The target was DofB protein from Myxococcaceae.

Target sequence: MSATYQSELIDRVLFSRWHNPPTKDDVQAIMAQMEDATQRLGQNVLYIASISPKAKVPDATERAHLNQMVAEGRRYCEQSWLVYEGTDLQHNLQRVIISGVLILTRTFDNYLSVAKSADAIVKDVSTALKKDASGIFRQARDRGLIA

Starting minibinder sequence: MRKLTFEEKARVLERVRREMIELILDHLRKGKKITPEVAKVIRLIFESLGKAFDRALEEYLREQ

The predicted pose of the binder on its target:
């Protein structure tokens, strides 16, 4: 298990929780997991990335890795959610700026959303799964993949 | 859903700017300091806002 993140596929949802910004190797590893999951399931996955309160704010290089991960993930993901768990100023500012940027780019695409908690997205994930996701989220929480 | 105009994008960006300032002011009202590390983060995030505005403006100019 990487010190940077942990991830696990539960049902059709790939959960990840990040304790630091992803490296190039992490991007490759997540893409491989998505591809493998898509092949095994015969359909694209849903992806949830939870950003731990301890995670530092990414610098320019780290932001480029994140952008690459989002762009490349579209091949394997039907929909993605980004959960910033922290309540400090840095996480609040990041949620605001990312939400604004997503509004600017959402003319034809609802691929990526941002939220402040896993509880806030259960309904949306349930809609995408076409079934109640509460049990899936409970399993993910028990495994430390979300707060 | 239709593509946003430059004016609509500018309004979104102004709203984001206001929300970010209010978060910073609330932090200060609670007696919390802005450390050099936090200041660096604030600078990077506001730079991202400026880049988003620049992209919106460049798109507008290309469409003239």
């Amino acid at each position: 298990m990487s010190a940077t993140y942990q991830s696990e596929l539960i049902d059709r949802v790939l959960f990840s929780r990040w304790h630091n910004p992803p490296t190039k190797d992490d991007v490759q590893a997540i893409m491989a997991q998505m591809e493998d999951a898509t092949q095994r399931l015969g359909q694209n996955v849903l992806y949830i990335a939870s950003i731990s309160p301890k995670a530092k704010v990414p610098d320019a290089t780290e932001r480029a890795h994140l952008n690459q991960m989002v762009a490349e993930g579209r091949r394997y993901c039907e929909q993605s959610w980004l959960v910033y768990e922290g309540t400090d100023l840095q996480h609040n500012l990041q949620r605001v700026i990312i939400s604004g940027v997503l509004i600017l780019t959402r003319t034809f695409d609802n691929y990526l959303s941002v939220a402040k908690s896993a509880d806030a997205i259960v309904k949306d994930v349930s809609t995408a799964l076409k079934k109640d996701a509460s049990g899936i989220f409970r399993q993910a929480r028990d495994r430390g993949l979300i707060a | 859903m239709r593509k946003l105009t430059f004016e609509e994008k500018a309004r979104v960006l102004e709203r984001v700017r206001r929300e970010m300032i209010e978060l910073i002011l609330d932090h200060l009202r609670k007696g919390k300091k802005i450390t050099p590390e936090v200041a660096k983060v604030i600078r990077l995030i506001f730079e991202s806002l400026g880049k988003a505005f620049d992209r919106a403006l460049e798109e507008y100019l290309r469409e003239q």

All structures and outcomes here were predicted, and none rests on a binding measurement.

## Step 1

L13V+L23P+L44D was predicted to be strongly deleterious, so the starting sequence remained the working design. Binder L13 had rested on target L104, L23 had covered target N92 and L93, and L44 had grazed target R63. The variant could not be placed reliably. Proline may have disrupted the binder's first helix, although no swap was tested alone.

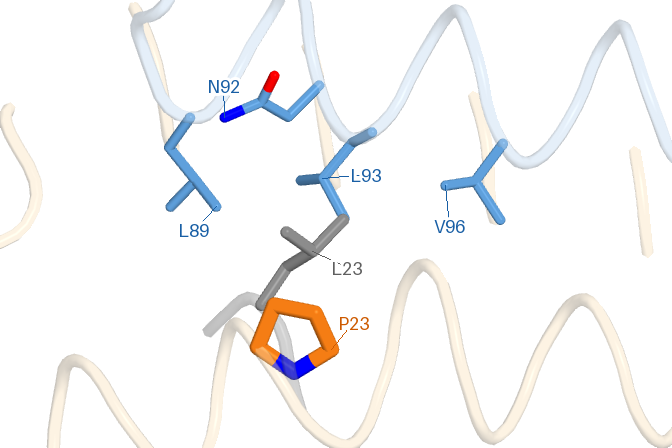
L23P laid onto the earlier pose near target L89, N92, L93 and V96, with the old side chain gray, the new one orange and target residues blue. The close-ups each come from a single predicted structure, whose polar contacts are dashed; only those that persist from model to model count as bonds in the text.

## Step 2

V16K was predicted to be beneficial and entered the working design. In the first helix, valine had contacted target I97, whereas lysine lay along target V96 and G100 and hydrogen-bonded to S99. Its long aliphatic stem probably suited this largely nonpolar surface while bringing the amine to a polar partner.

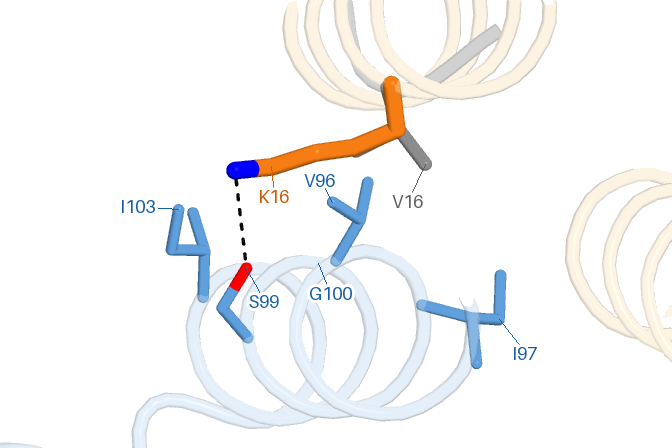
V16K beside target V96, I97, S99 and G100.

## Step 3

I45L+E47A gave a beneficial prediction, and both swaps were kept. In the second helix, L45 met target L93, Q94 and I97, just as isoleucine had, while position 47 made no lasting contact before or after. The contacts did not explain the gain, though the high helix propensity of leucine and alanine may have contributed.

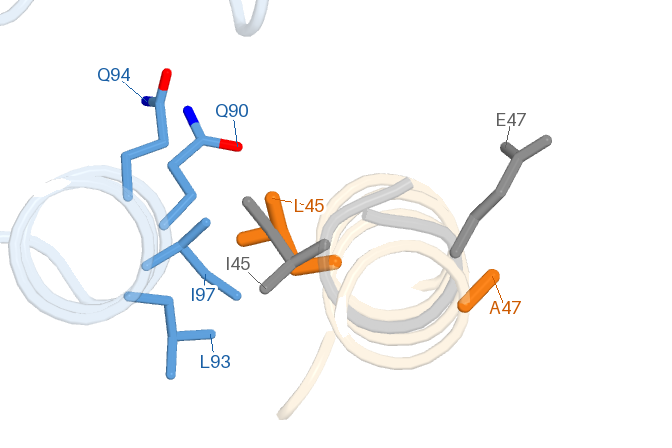
I45L+E47A with target Q90, L93, Q94 and I97.

## Step 4

The predicted effect of L4M was neutral, and leucine was retained. Either side chain reached from the binder's N-terminal loop to target I103 and L104, consistent with an exchange between similarly sized hydrophobic residues.

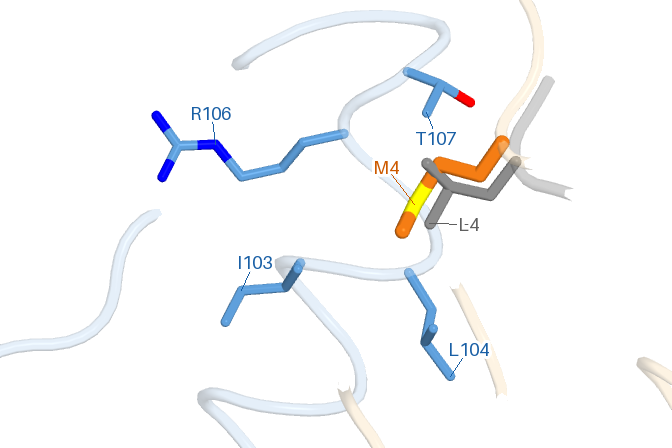
L4M near target I103 and L104.

## Step 5

A10V+K16Y+I21L was predicted to be strongly deleterious and was dropped. Binder A10 and I21 had lacked persistent target contacts, and no dependable complex emerged for the variant. Replacing K16, the partner of target S99, with a bulky ring was a plausible cause, though the other swaps could have affected the binder's fold.

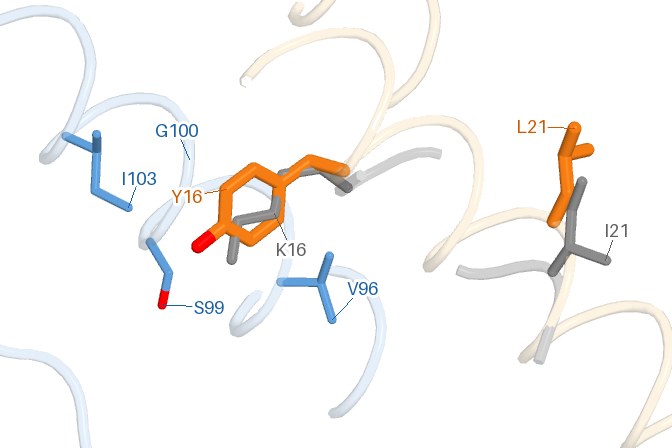
K16Y+I21L with target V96, S99, G100 and I103.

## Step 6

For K16I+M20Y+L49Y, the prediction was strongly deleterious, and the working design stood. Binder K16 had bonded to target S99, M20 had covered target L93 and V96, and L49 had met target I97. The new binding mode was uncertain. Isoleucine offered no side-chain hydrogen bond, and two tyrosines may have crowded the target helix.

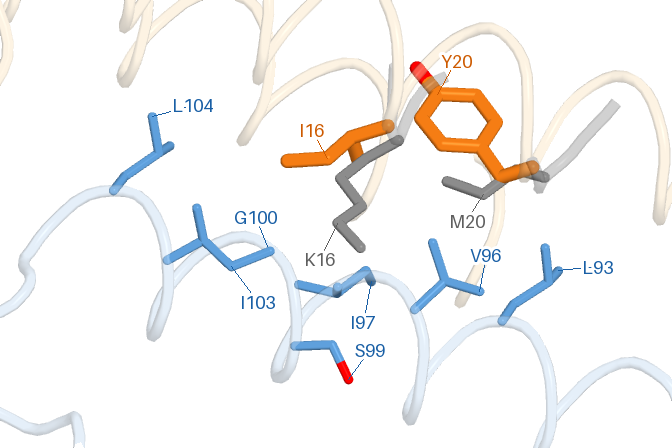
K16I+M20Y near target L93, V96, I97 and S99.

## Step 7

E19P+V41L+L49V, predicted to be strongly deleterious, was discarded. Binder E19 had lain against target V96, V41 against target V57 and Q90, and L49 against target I97. No trustworthy arrangement was obtained afterward. As in step 1, proline removed a backbone hydrogen-bond donor within the first helix, a likely but unisolated cause.

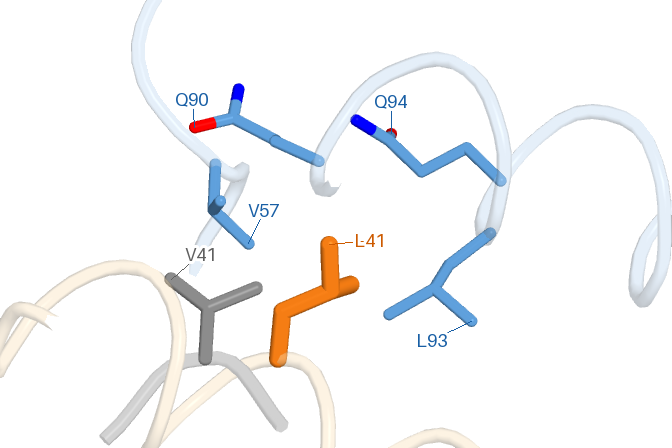
V41L among target V57, Q90, L93 and Q94.

## Step 8

L4W+V12K+V41T was predicted to be deleterious and was not kept. Binder L4 and V12 had both contacted target I103 and L104, but W4 only brushed target D109 and K12 found no stable partner. T41 preserved valine's contacts with target V57 and Q90 and added a hydrogen bond to Q90. The lost hydrophobic packing apparently outweighed any benefit from that bond.

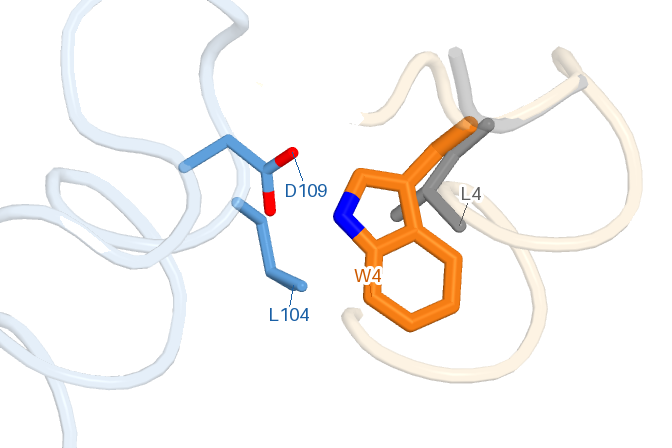
L4W near target L104 and D109, with the old binder laid onto the new pose.

## Step 9

H27Y+V41T came out neutral in prediction, leaving the working design unchanged. Tyrosine replaced histidine against target L89, and threonine stayed beside target V57 and Q90, this time without the hydrogen bond. Elsewhere, binder L44 gained target V57, while L4 lost target L104 and L45 lost target I97. Keeping a ring at 27 and a small branched residue at 41 may have preserved the overall fit.

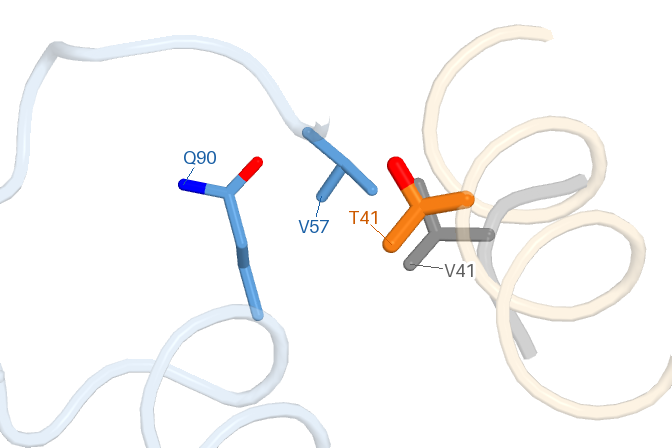
V41T beside target V57 and Q90.

## Step 10

A deleterious effect was predicted for L4F+L44Y+L45I, which was set aside. Binder F4 kept target I103 but lost L104, and the return to I45 gave up target Q94. Y44 settled against target R63, which leucine had only skimmed, and binder S48 gained target I97. The losses may have dominated, in keeping with a preference for leucine at 45.

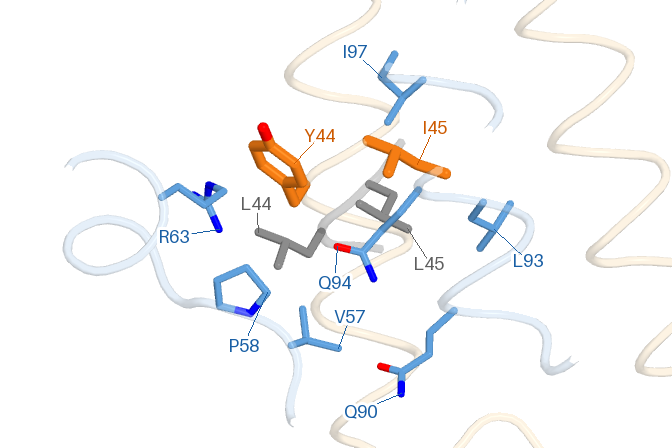
L44Y+L45I with target R63, L93, Q94 and I97.

## Step 11

K16S+E19H+L44F was predicted to be deleterious and was not adopted. Binder S16 scarcely reached target V96 and G100 and lacked the bond to S99. H19 retained target V96, F44 extended over target D59, A60 and R63, and binder V12 gained target G100. These additions seemingly failed to compensate for the shorter side chain at 16.

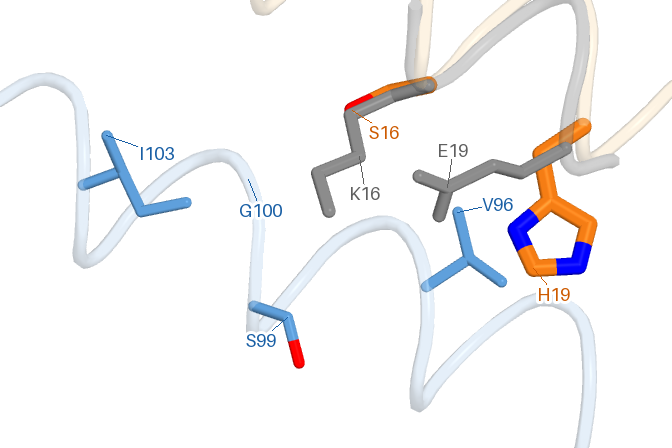
K16S+E19H near target V96, S99 and G100.

## Step 12

With K3R+K16L+M20A the prediction was deleterious, so the working design was retained. Binder position 3 stayed free of stable contacts. L16 covered target V96 and G100 without bonding to S99, and A20 lost target V96 and barely reached L93. Surrounding contacts also shifted, with binder L44 gaining target I97 as L49 lost it. The missing hydrogen bond was a possible cause, inseparable here from the truncation at 20.

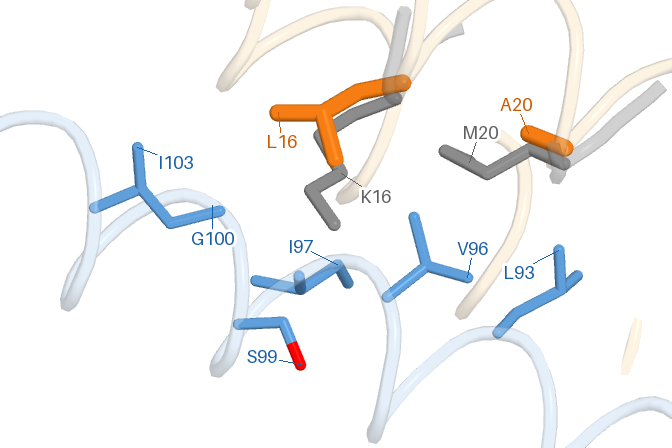
K16L+M20A with target L93, V96, S99 and G100.

## Step 13

M1D+L13V+K16G was predicted to be strongly deleterious and was dropped. Binder position 1 traded packing against target R106 for glancing contact with T107 and F108. V13 hardly reached target L104, which binder L4 also lost, and G16 only brushed target V96, with no bond to S99. Thinner packing and glycine's low helix propensity could both have contributed.

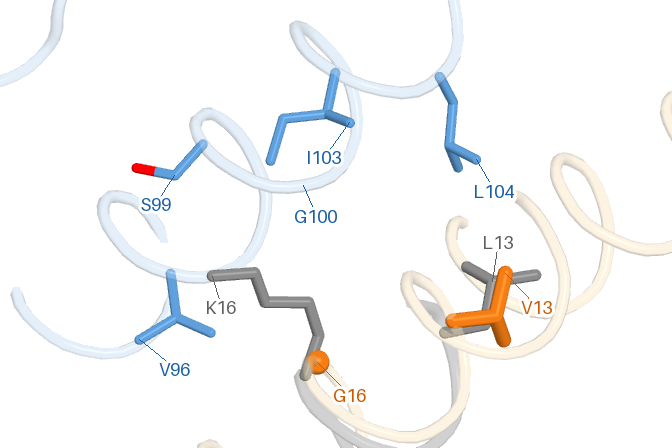
L13V+K16G near target V96, S99, G100 and L104.

## Step 14

K3W+L13Y+M20G was predicted to be beneficial and became the working design. Unlike lysine, W3 lay against target R106, plausibly because an indole pairs well with arginine. Y13 maintained the contact with target L104, while G20 only grazed target L93 and V96, which methionine had covered.

Elsewhere, binder E37 met target V57 and hydrogen-bonded to its backbone, and binder V41 gained target L93. Binder L4, I24 and L45 lost target L104, L89 and L93, respectively. Removing methionine's bulk may have let the binder reseat, but no single swap could be credited.

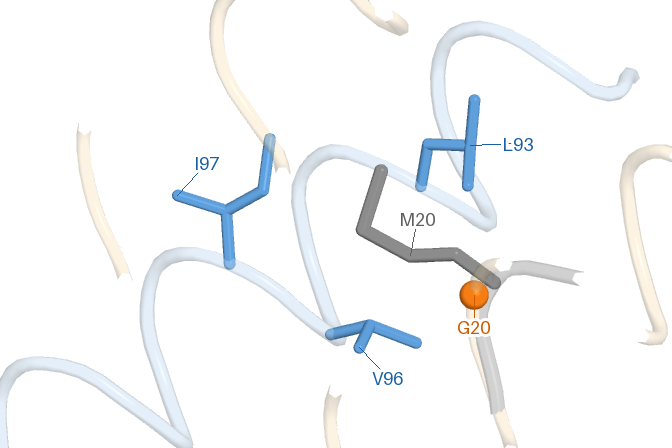
M20G opposite target L93, V96 and I97.

## Step 15

H27W had a neutral predicted effect, and histidine stayed. Tryptophan kept the contact with target L89 and extended to D88. As with tyrosine earlier, a larger ring seemed to be tolerated here without adding value.

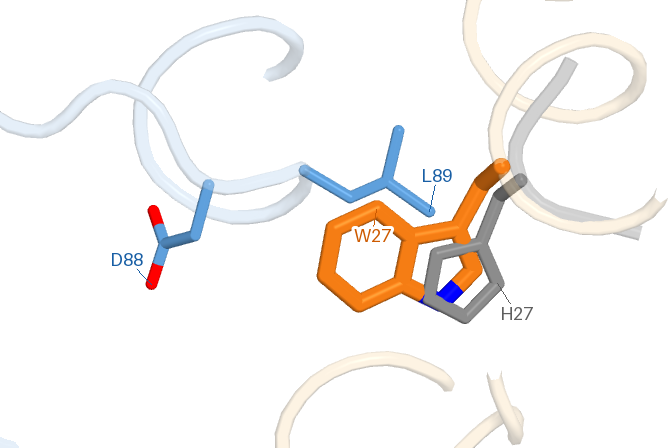
H27W beside target D88 and L89.

## Step 16

On its own, L4W was predicted to be deleterious and was rejected. Tryptophan pressed against target I103, which leucine by then only brushed, and binder M1 gained target D109. However, binder E37 lost both its packing and its hydrogen bond with target V57, suggesting that bulk in the loop disturbed the other end of the interface.

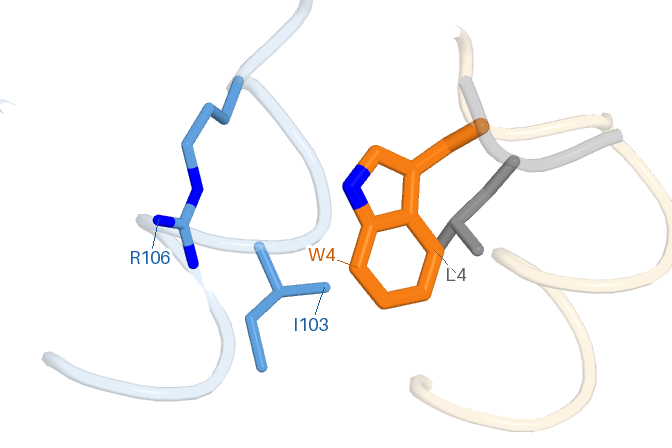
L4W near target I103 and R106.

## Step 17

The prediction for L44E was deleterious, and leucine was kept. Glutamate replaced packing against target R63 with a salt bridge. Binder L23 gained target V96, and binder I42 and L45 gained target L93, but E19 lost target V96 and E37 lost its hold on target V57. The charge pair, which carries a desolvation cost, apparently did not repay this rearrangement.

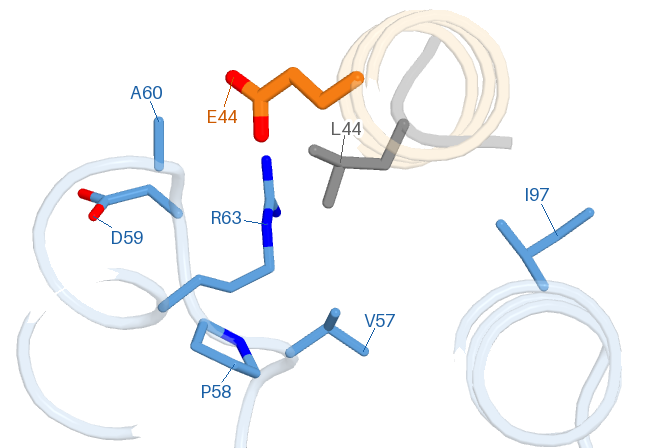
L44E with target V57, P58, D59, A60 and R63.

## Final design and target preferences

The best design came from step 14 and carried K3W+L13Y+V16K+M20G+I45L+E47A. It was predicted to be far better than the start, with a confidently modelled interface.

Final sequence: MRWLTFEEKARVYERKRREGIELILDHLRKGKKITPEVAKVIRLLFASLGKAFDRALEEYLREQ

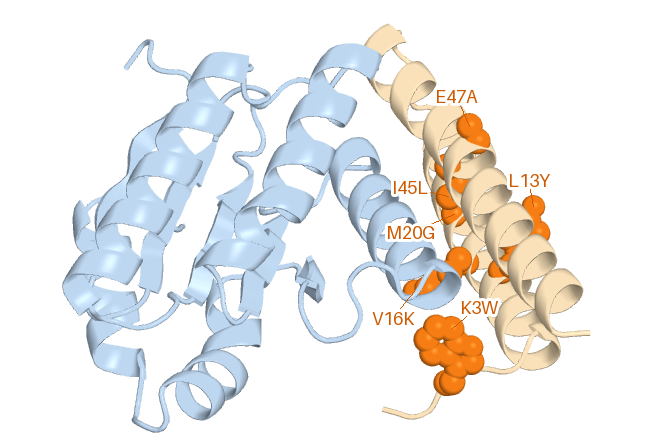
The final complex, with the target pale blue, the binder pale orange and side chains that differ from the start as orange spheres.

The predictions favored mostly nonpolar coverage of the target's helical surface from L89 to L104. Binder L23, I24, H27 and V38 covered the region of target L89 and L93, and L45 and L49 met target I97 and G100. Binder K9, V12, Y13 and A52 surrounded target L104. The clearest single preference was lysine at 16, long enough to lie across target V96 and G100 and bond to S99. At the edges, the favored arrangement placed W3 against target R106, L44 against target R63, and E37 and a small branched residue at 41 against target V57. W3, Y13 and G20 were supported only as a group, as were L45 and A47.

The predictions disfavored tryptophan at 4 and glutamate at 44, along with every combination that put proline in the first helix or replaced K16. An added hydrogen bond or salt bridge was not enough when existing contacts around target L104 or V57 were lost.